Client: The target is a bacterial L,D-TPase catalytic domain-containing protein.

Target sequence: MESAHAEGTWDGDSSVIERAGHEKAALRVDYLTPASAIKSPEIFVYKEKRRLYVIQSNVLVRDYPIGLGPHPSGDKDRDGDGRTPEGDFFIIVKGSSERLKKSLAISYPGRGHAEKAYFSGVITPLEFRDILRAADNRSAPPSGTVLGGKIFIHAGGAHKDWTDGSIALYDSDMEELFTVASVGTPVSIRP

Starting binder: GNESAFEFFRKKYEKLGNDPEKFKEFFKKELENSKNDEEVYEYVKKAVKAAIEKLGLEELIKFL

Predicted starting complex, target first:
């Protein structure tokens, strides 16, 4: 069980801070920040740790456990591989359904996934162009290439890895995250 | 981002034995593969140019 954090410095991995652009200093922690005060969050997912962090203005305001898919190690590189993608994304859609309730779609495949696939010969120039344009325009990339798509942050519990490669939170955590996240909210997914 | 493209070209250069002539043959094929889409062609050309510069192979720029 991860310790509940009071006010103070974040004792997390400094490499996380460097990748998030928060170099040189431990982040302040304030889990008492009300959700209504979280206006410009950044989401950081650490796959090995099974944690999702919400950071606002260099303050760590939430720390949620997550569940992943059957292949939690390694970057996603094709539809159906059970992996969670790594890289820099953003929320493209906030949605709900009868079964899934609330979910947040991320902008996978990203530019890097498309580059790797194109230079490996597994997507066409047209598919590559469409993914690159989506990245440039900050719009939803196509989901129908061999890279797949439709990667979500959603509810359903985080006690184990049970998804298809999406990111699952406990229901109450997901309700709160859905409230504070917006279309365009950055999502950084790291190993 | 061009970080993924550079990592691809760096790994490819290594697989080619760090041989500038083999790397030249490789990126010329990549340019040919993209020639029918001007937007993709220019993206590939820019990515190759950046990789050449980062690898210290600047004399290969003339073959772009």
């Amino acid at each position: 069980m991860e310790s509940a954090h009071a006010e103070g410095t974040w004792d997390g991995d400094s490499s996380v801070i460097e990748r998030a652009g928060h170099e040189k200093a431990a982040l302040r922690v304030d889990y008492l920040t009300p959700a209504s005060a979280i206006k410009s969050p950044e989401i950081f997912v650490y796959k090995e740790k099974r944690r999702l962090y919400v950071i606002q203005s260099n303050v760590l305001v939430r720390d949620y456990p997550i569940g992943l898919g059957p292949h939690p190690s390694g970057d996603k590189d094709r539809d159906g591989d059970g992996r969670t993608p790594e890289g820099d994304f953003f929320i493209i859609v906030k949605g709900s359904s009868e079964r899934l309730k609330k979910s947040l779609a991320i902008s996978y495949p990203g530019r890097g996934h498309a580059e790797k696939a194109y230079f490996s010969g597994v997507i066409t120039p047209l598919e590559f162009r469409d993914i690159l344009r989506a990245a440039d325009n900050r719009s939803a990339p196509p989901s129908g290439t061999v890279l797949g798509g439709k990667i979500f942050i959603h509810a359903g519990g985080a006690h184990k890895d049970w998804t298809d490669g999406s990111i699952a939170l406990y229901d109450s955590d997901m309700e709160e995250l859905f409230t504070v996240a917006s279309v365009g909210t950055p999502v950084s997914i790291r190993p | 981002g061009n970080e993924s493209a550079f990592e691809f070209f760096r790994k490819k250069y290594e697989k080619l034995g760090n041989d500038p002539e083999k790397f030249k043959e490789f990126f010329k094929k990549e340019l040919e593969n993209s020639k029918n889409d001007e937007e993709v062609y220019e993206y590939v050309k820019k990515a190759v140019k950046a990789a050449i510069e980062k690898l210290g192979l600047e004399e290969l720029i003339k073959f772009l």

Consultant: The structures and binding effects here are model predictions, so experiments might show something different.

Client: What does N2S/E38K do to the binder?

Consultant: Predicted binding is improved, and this variant becomes the parent sequence. Position 2 in helix 1 only grazes the target's E115 either way, and position 38 in helix 3 has no lasting contact. The binder's S4 gains a hydrogen bond to the backbone of target G112, but neither edit can be credited alone.

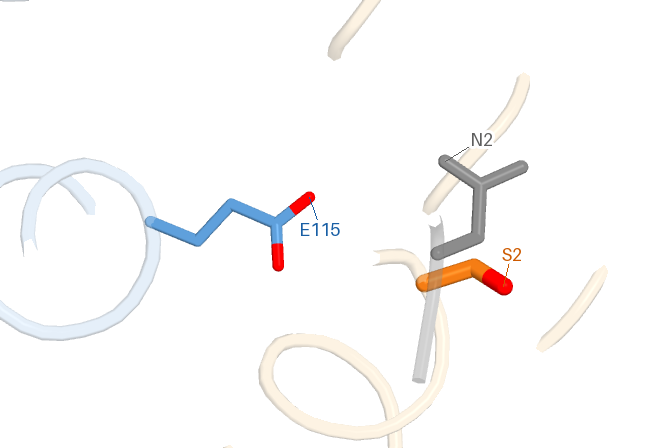
N2S is shown near target E115, with the old side chain gray, the new one orange and target residues blue. Only one of the repeated predictions is pictured each time, with dashes for its possible hydrogen bonds; the text goes by what most predictions agree on, which may be fewer bonds.

Client: What about F9I, in helix 1?

Consultant: It is expected to reduce affinity, so F9 stays. Phenylalanine rests against the target's F119, which isoleucine hardly reaches here, suggesting that the ring fits better. The binder's S4 also loses its hold on target G112.

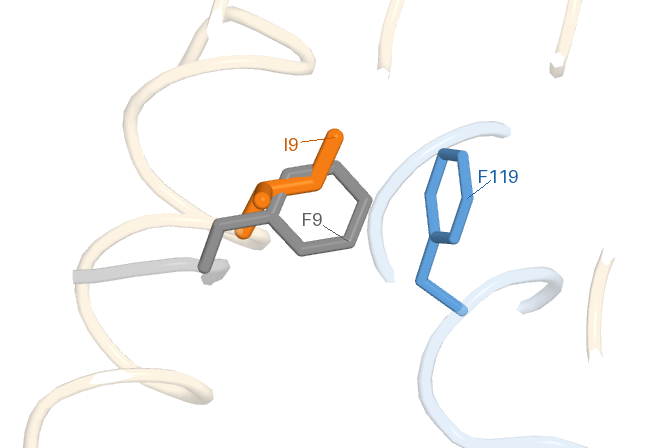
F9I is shown with target F119.

Client: And F8V next door?

Consultant: This variant is expected to be a stronger binder and is carried forward. Phenylalanine lies against the target's F119 and S120, while valine meets K116 and F119. The binder's S4 loses its hydrogen bond to target G112, so the contacts don't clearly explain the gain.

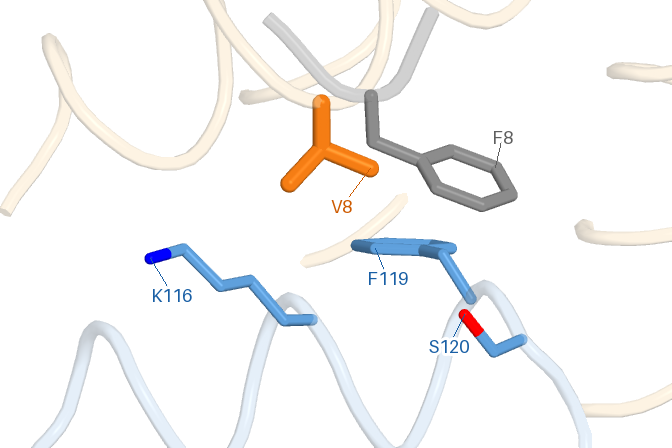
F8V is shown with target K116, F119 and S120.

Client: How does E30L, in helix 2, fare?

Consultant: It is expected to enhance affinity and joins the parent sequence. Glutamate touches the target's F119, whereas leucine nestles against both Y118 and F119. These rings probably prefer a nonpolar neighbor to a charge, which is costly to shield from water. The binder's S34 also gains a hydrogen bond to target Y118, and binder V44 shifts from F119 to Y118.

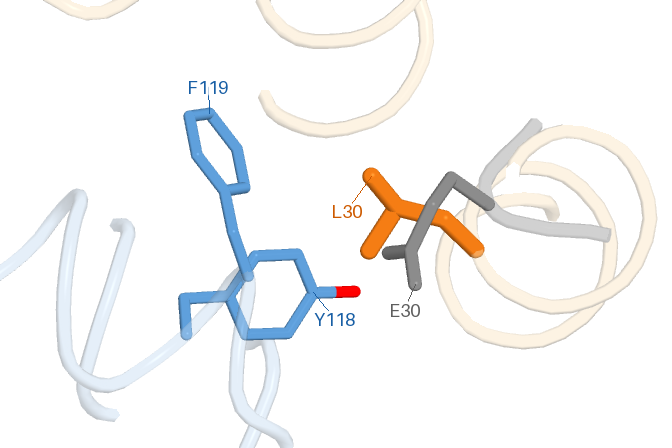
E30L is shown beside target Y118 and F119.

Client: What happens with S4H/F26M?

Consultant: Predicted binding is reduced, and neither edit is kept. In helix 1, histidine trades serine's faint contact with target E115 for contacts with G112 and K116. In helix 2, methionine loses phenylalanine's light touch on target F119. The binder's K12 gains a hydrogen bond to F119's backbone, but its S34 loses the one to Y118. Either edit could be responsible.

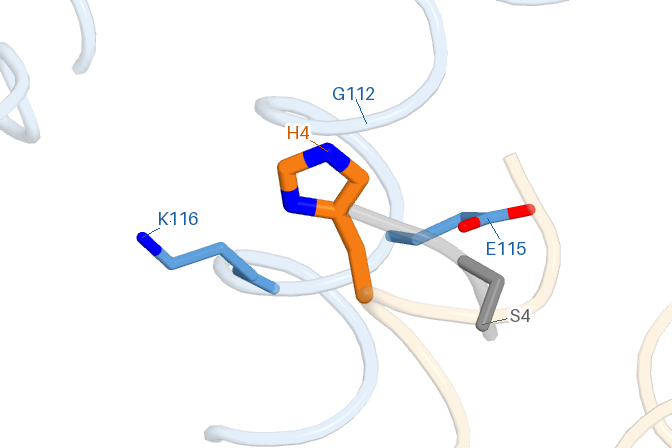
S4H is shown with target G112, E115 and K116.

Client: What about E39Q, in helix 3?

Consultant: This is expected to be a weaker binder, so E39 remains. Glutamate lies along the target's R129 and R133 and forms a salt bridge with R133. Glutamine is similar in size and hydrogen-bonds to R133, but loses the bridge and the R129 contact. The negative charge seems to matter beside these arginines.

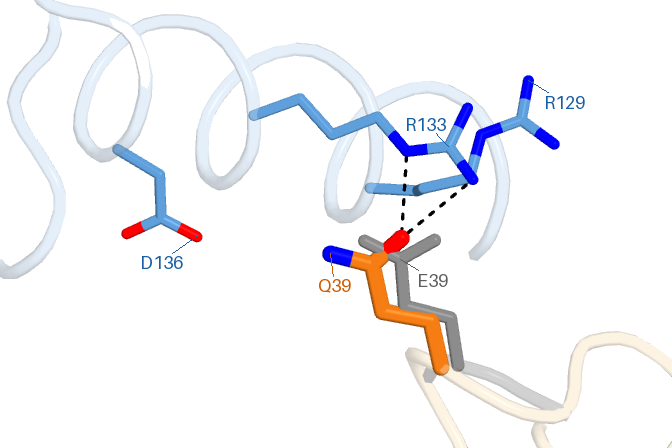
E39Q is shown with target R129, R133 and D136.

Client: And the combination F9I/E39R?

Consultant: Predicted binding is greatly reduced, and the parent sequence stands. This time I9 retains contact with target F119. Arginine swaps the salt bridge with target R133 for one with D136, but approaches the target's positive R111. The binder's A5 and S34 also lose their hydrogen bonds. Charge reversal plausibly adds to the cost seen with F9I alone.

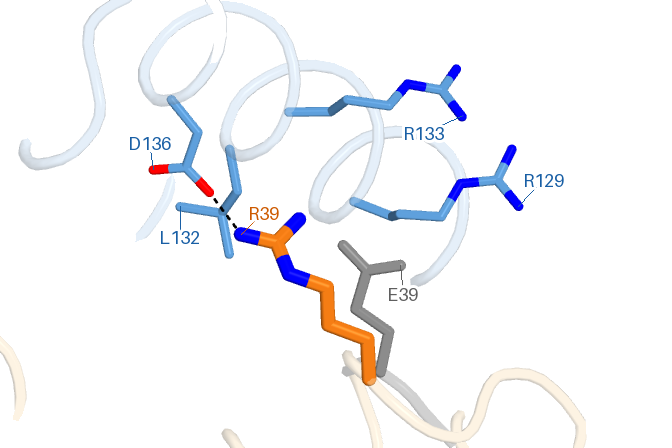
E39R is shown with target R129, L132, R133 and D136.

Client: How does N33I/Y43I compare?

Consultant: The pair is expected to reduce affinity and is dropped. In helix 2, I33 settles against the target's Y118, which asparagine only brushes. In helix 3, I43 keeps tyrosine's contacts with target F128 and L132 but loses E115, having no hydroxyl to hydrogen-bond with it. That loss may outweigh the new contact, though the edits aren't separated.

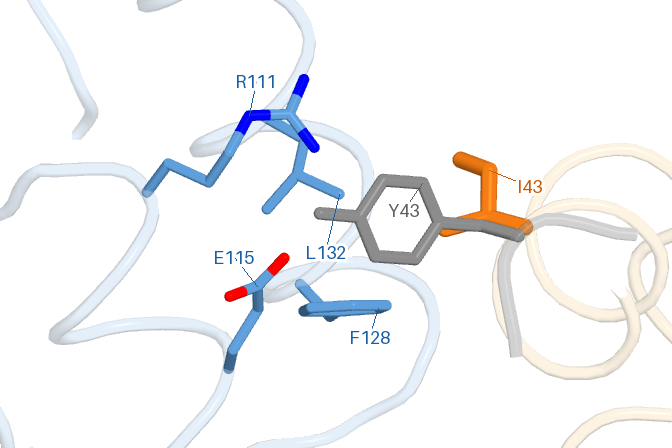
Y43I is shown with target R111, E115, F128 and L132.

Client: What does A5D do in helix 1?

Consultant: It is expected to give a weaker binder, so alanine stays. The backbone hydrogen bond to the target's E115 survives, but aspartate presses a negative charge against that glutamate, and the binder's Y43 no longer lies snugly against it. Repulsion or crowding could explain the result.

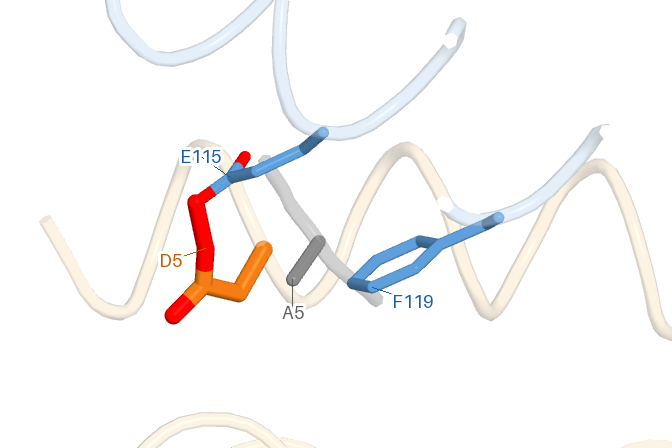
A5D is shown beside target E115 and F119.

Client: And N33W/Y43N?

Consultant: This variant is expected to be a much weaker binder and is set aside. It has no reliably predicted placement on the target, so its contacts can't be read. Removing tyrosine's ring and hydroxyl may undo an anchor, while tryptophan may be too bulky near the target's Y118 and P125.

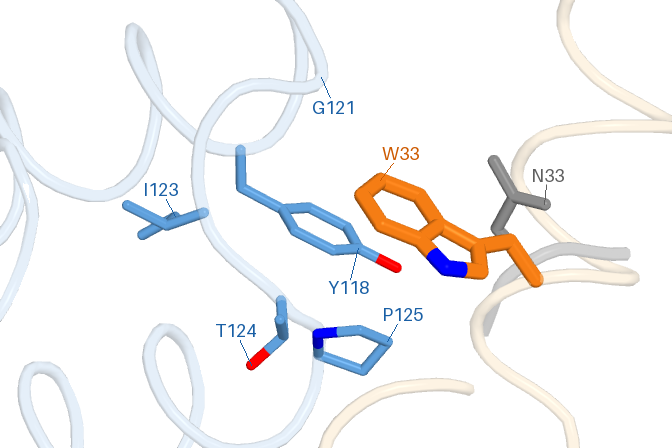
N33W is shown with target Y118, G121, I123, T124 and P125.

Client: What about L30M?

Consultant: Predicted binding is reduced, so leucine is retained. Methionine still meets the target's Y118 and F119, and the binder's S4 gains a hydrogen bond to target E115, but binder S34 loses its bond to Y118. Being nonpolar seems insufficient here, and leucine's branched shape may seat helix 2 better.

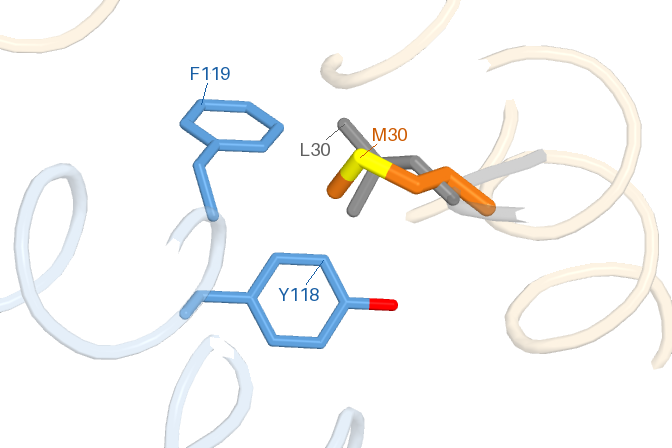
L30M is shown with target Y118 and F119.

Client: How does V40Y/Y43V, in helix 3, turn out?

Consultant: It is expected to reduce affinity sharply, and both edits are discarded. In the parent sequence, V40 fits among the target's Y118, P125, F128 and R129. Tyrosine may overfill that space, while valine at 43 cannot supply the side-chain hydrogen bond to target E115. This is inference, since the variant's bound arrangement is uncertain.

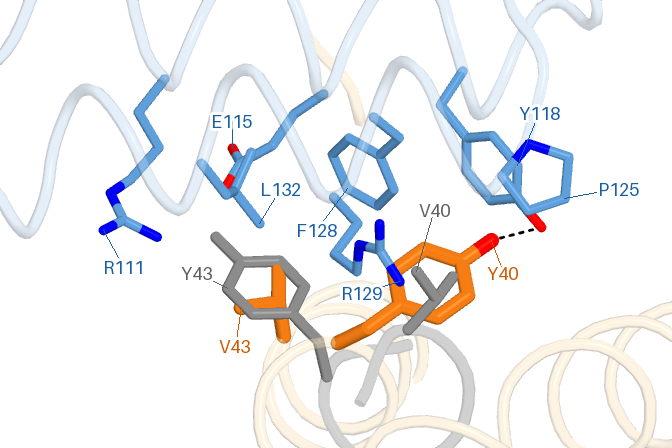
V40Y/Y43V is shown with target residues including E115, Y118, P125 and F128.

Client: What about F63Y, in helix 4?

Consultant: Predicted binding is improved, and Y63 enters the parent sequence. Neither ring makes a sustained contact with the target. The binder's S4 gains a hydrogen bond to target E115, but any link is presumably indirect.

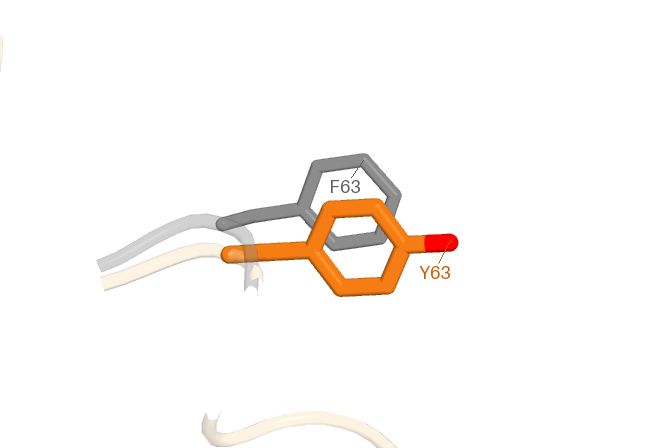
F63Y is shown with no target residue close enough to draw.

Client: And S4L/L30W?

Consultant: A far weaker binder is expected, so neither edit stays. Leucine at 4 touches the target's G112 but gives up serine's hydrogen bond to E115. Tryptophan keeps contact with target Y118 and F119 and reaches G121, yet the binder's S34 and V44 both lose Y118. Its bulk may displace them, though S4L could share the blame.

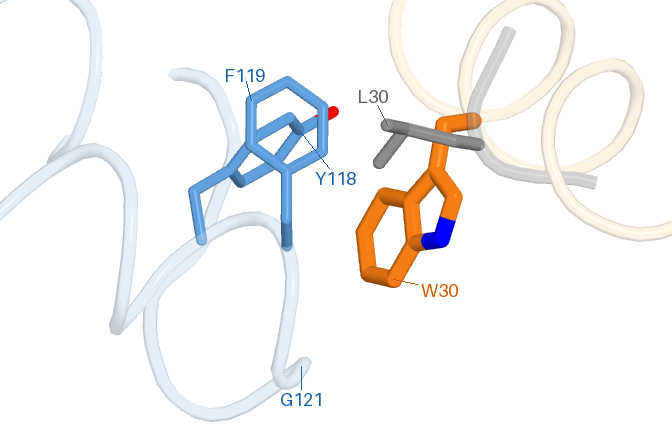
L30W is shown with target Y118, F119 and G121.

Client: What does A5R do?

Consultant: It is expected to reduce affinity greatly, and A5 remains. Arginine forms a salt bridge with the target's E115, but sits near the like-charged R111 and loses alanine's backbone hydrogen bond to E115 and contact with F119. The binder's S4 loses its hydrogen bond too. With both aspartate and arginine faring worse, this position probably needs something small and uncharged.

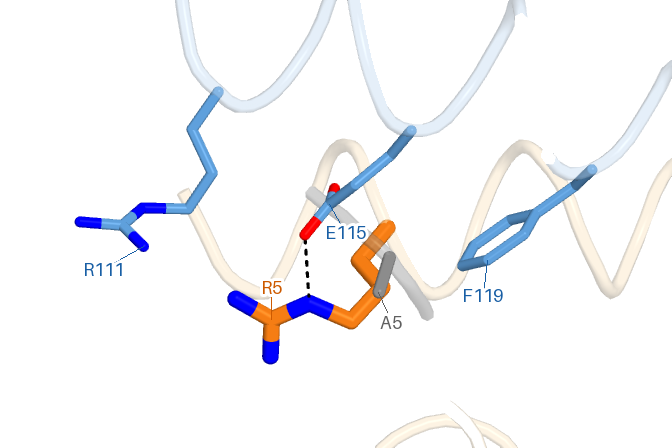
A5R is shown with target R111, E115 and F119.

Client: How about G1N, at the binder's N terminus?

Consultant: Predicted binding is essentially unchanged, so the parent sequence keeps glycine. Either residue merely skims the target's R111 and E115, consistent with a peripheral position.

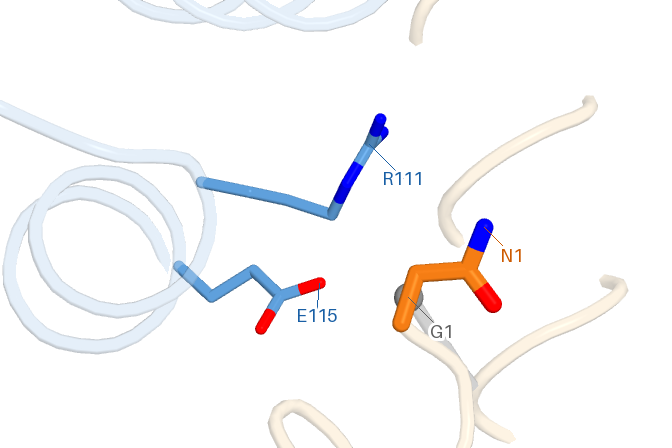
G1N is shown near target R111 and E115.

Client: And V8F/A50N?

Consultant: Together they are expected to enhance affinity, and both are kept. Phenylalanine contacts the target's K116 and F119, as valine does, while position 50 in helix 3 has no persistent contact before or after. Since F8V is favored in an earlier background, the gain may come from A50N or the changed context. The contacts don't settle it.

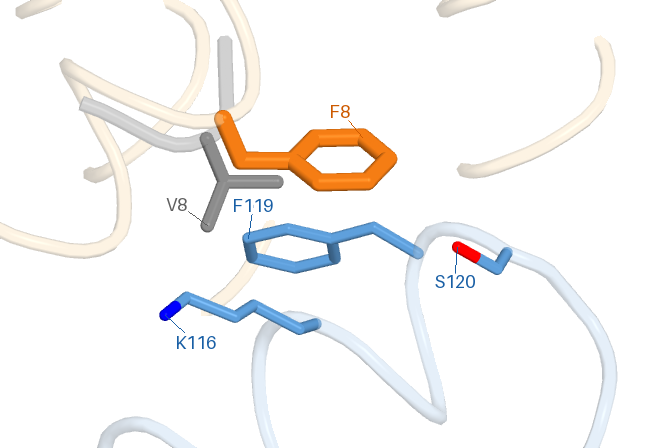
V8F is shown with target K116, F119 and S120.

Client: Which sequence comes out best overall?

Consultant: The one carrying N2S/E30L/E38K/A50N/F63Y, with position 8 back at phenylalanine. It is expected to be a much stronger binder than the start, and its interface is confidently predicted.

Final binder: GSESAFEFFRKKYEKLGNDPEKFKEFFKKLLENSKNDKEVYEYVKKAVKNAIEKLGLEELIKYL

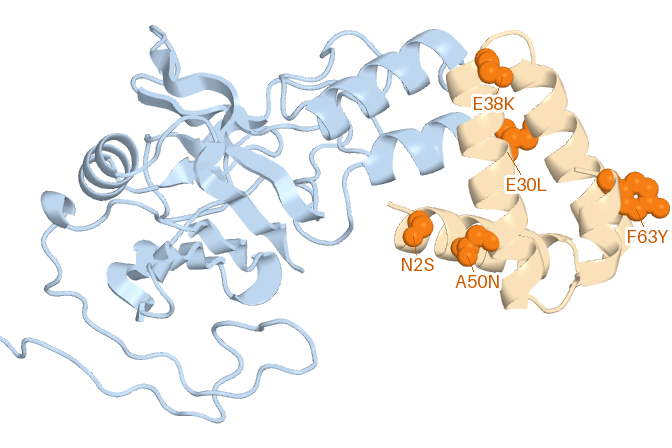
The whole final complex is shown with the target pale blue, the binder pale orange and side chains that differ from the start as orange spheres.

Client: So what does this target want from a binder?

Consultant: The predictions favor well-fitted nonpolar side chains around the target's Y118, F119 and F128: the binder's F9, L30, V40 and V44, with phenylalanine or valine at 8. Polar contacts frame that patch. The binder's S4, A5 backbone and Y43 hydrogen-bond to target E115, with Y43 also covering target F128 and L132, and binder S34 bonds to Y118. The binder's acidic D37 and E39 pair with the target's R129 and R133.

They disfavor larger, charged residues at binder position 5, isoleucine at 9, glutamate or methionine at 30, and losing the negative charge at 39. Evidence from paired edits also cautions against replacing Y43 or putting bulky rings at 30, 33 or 40.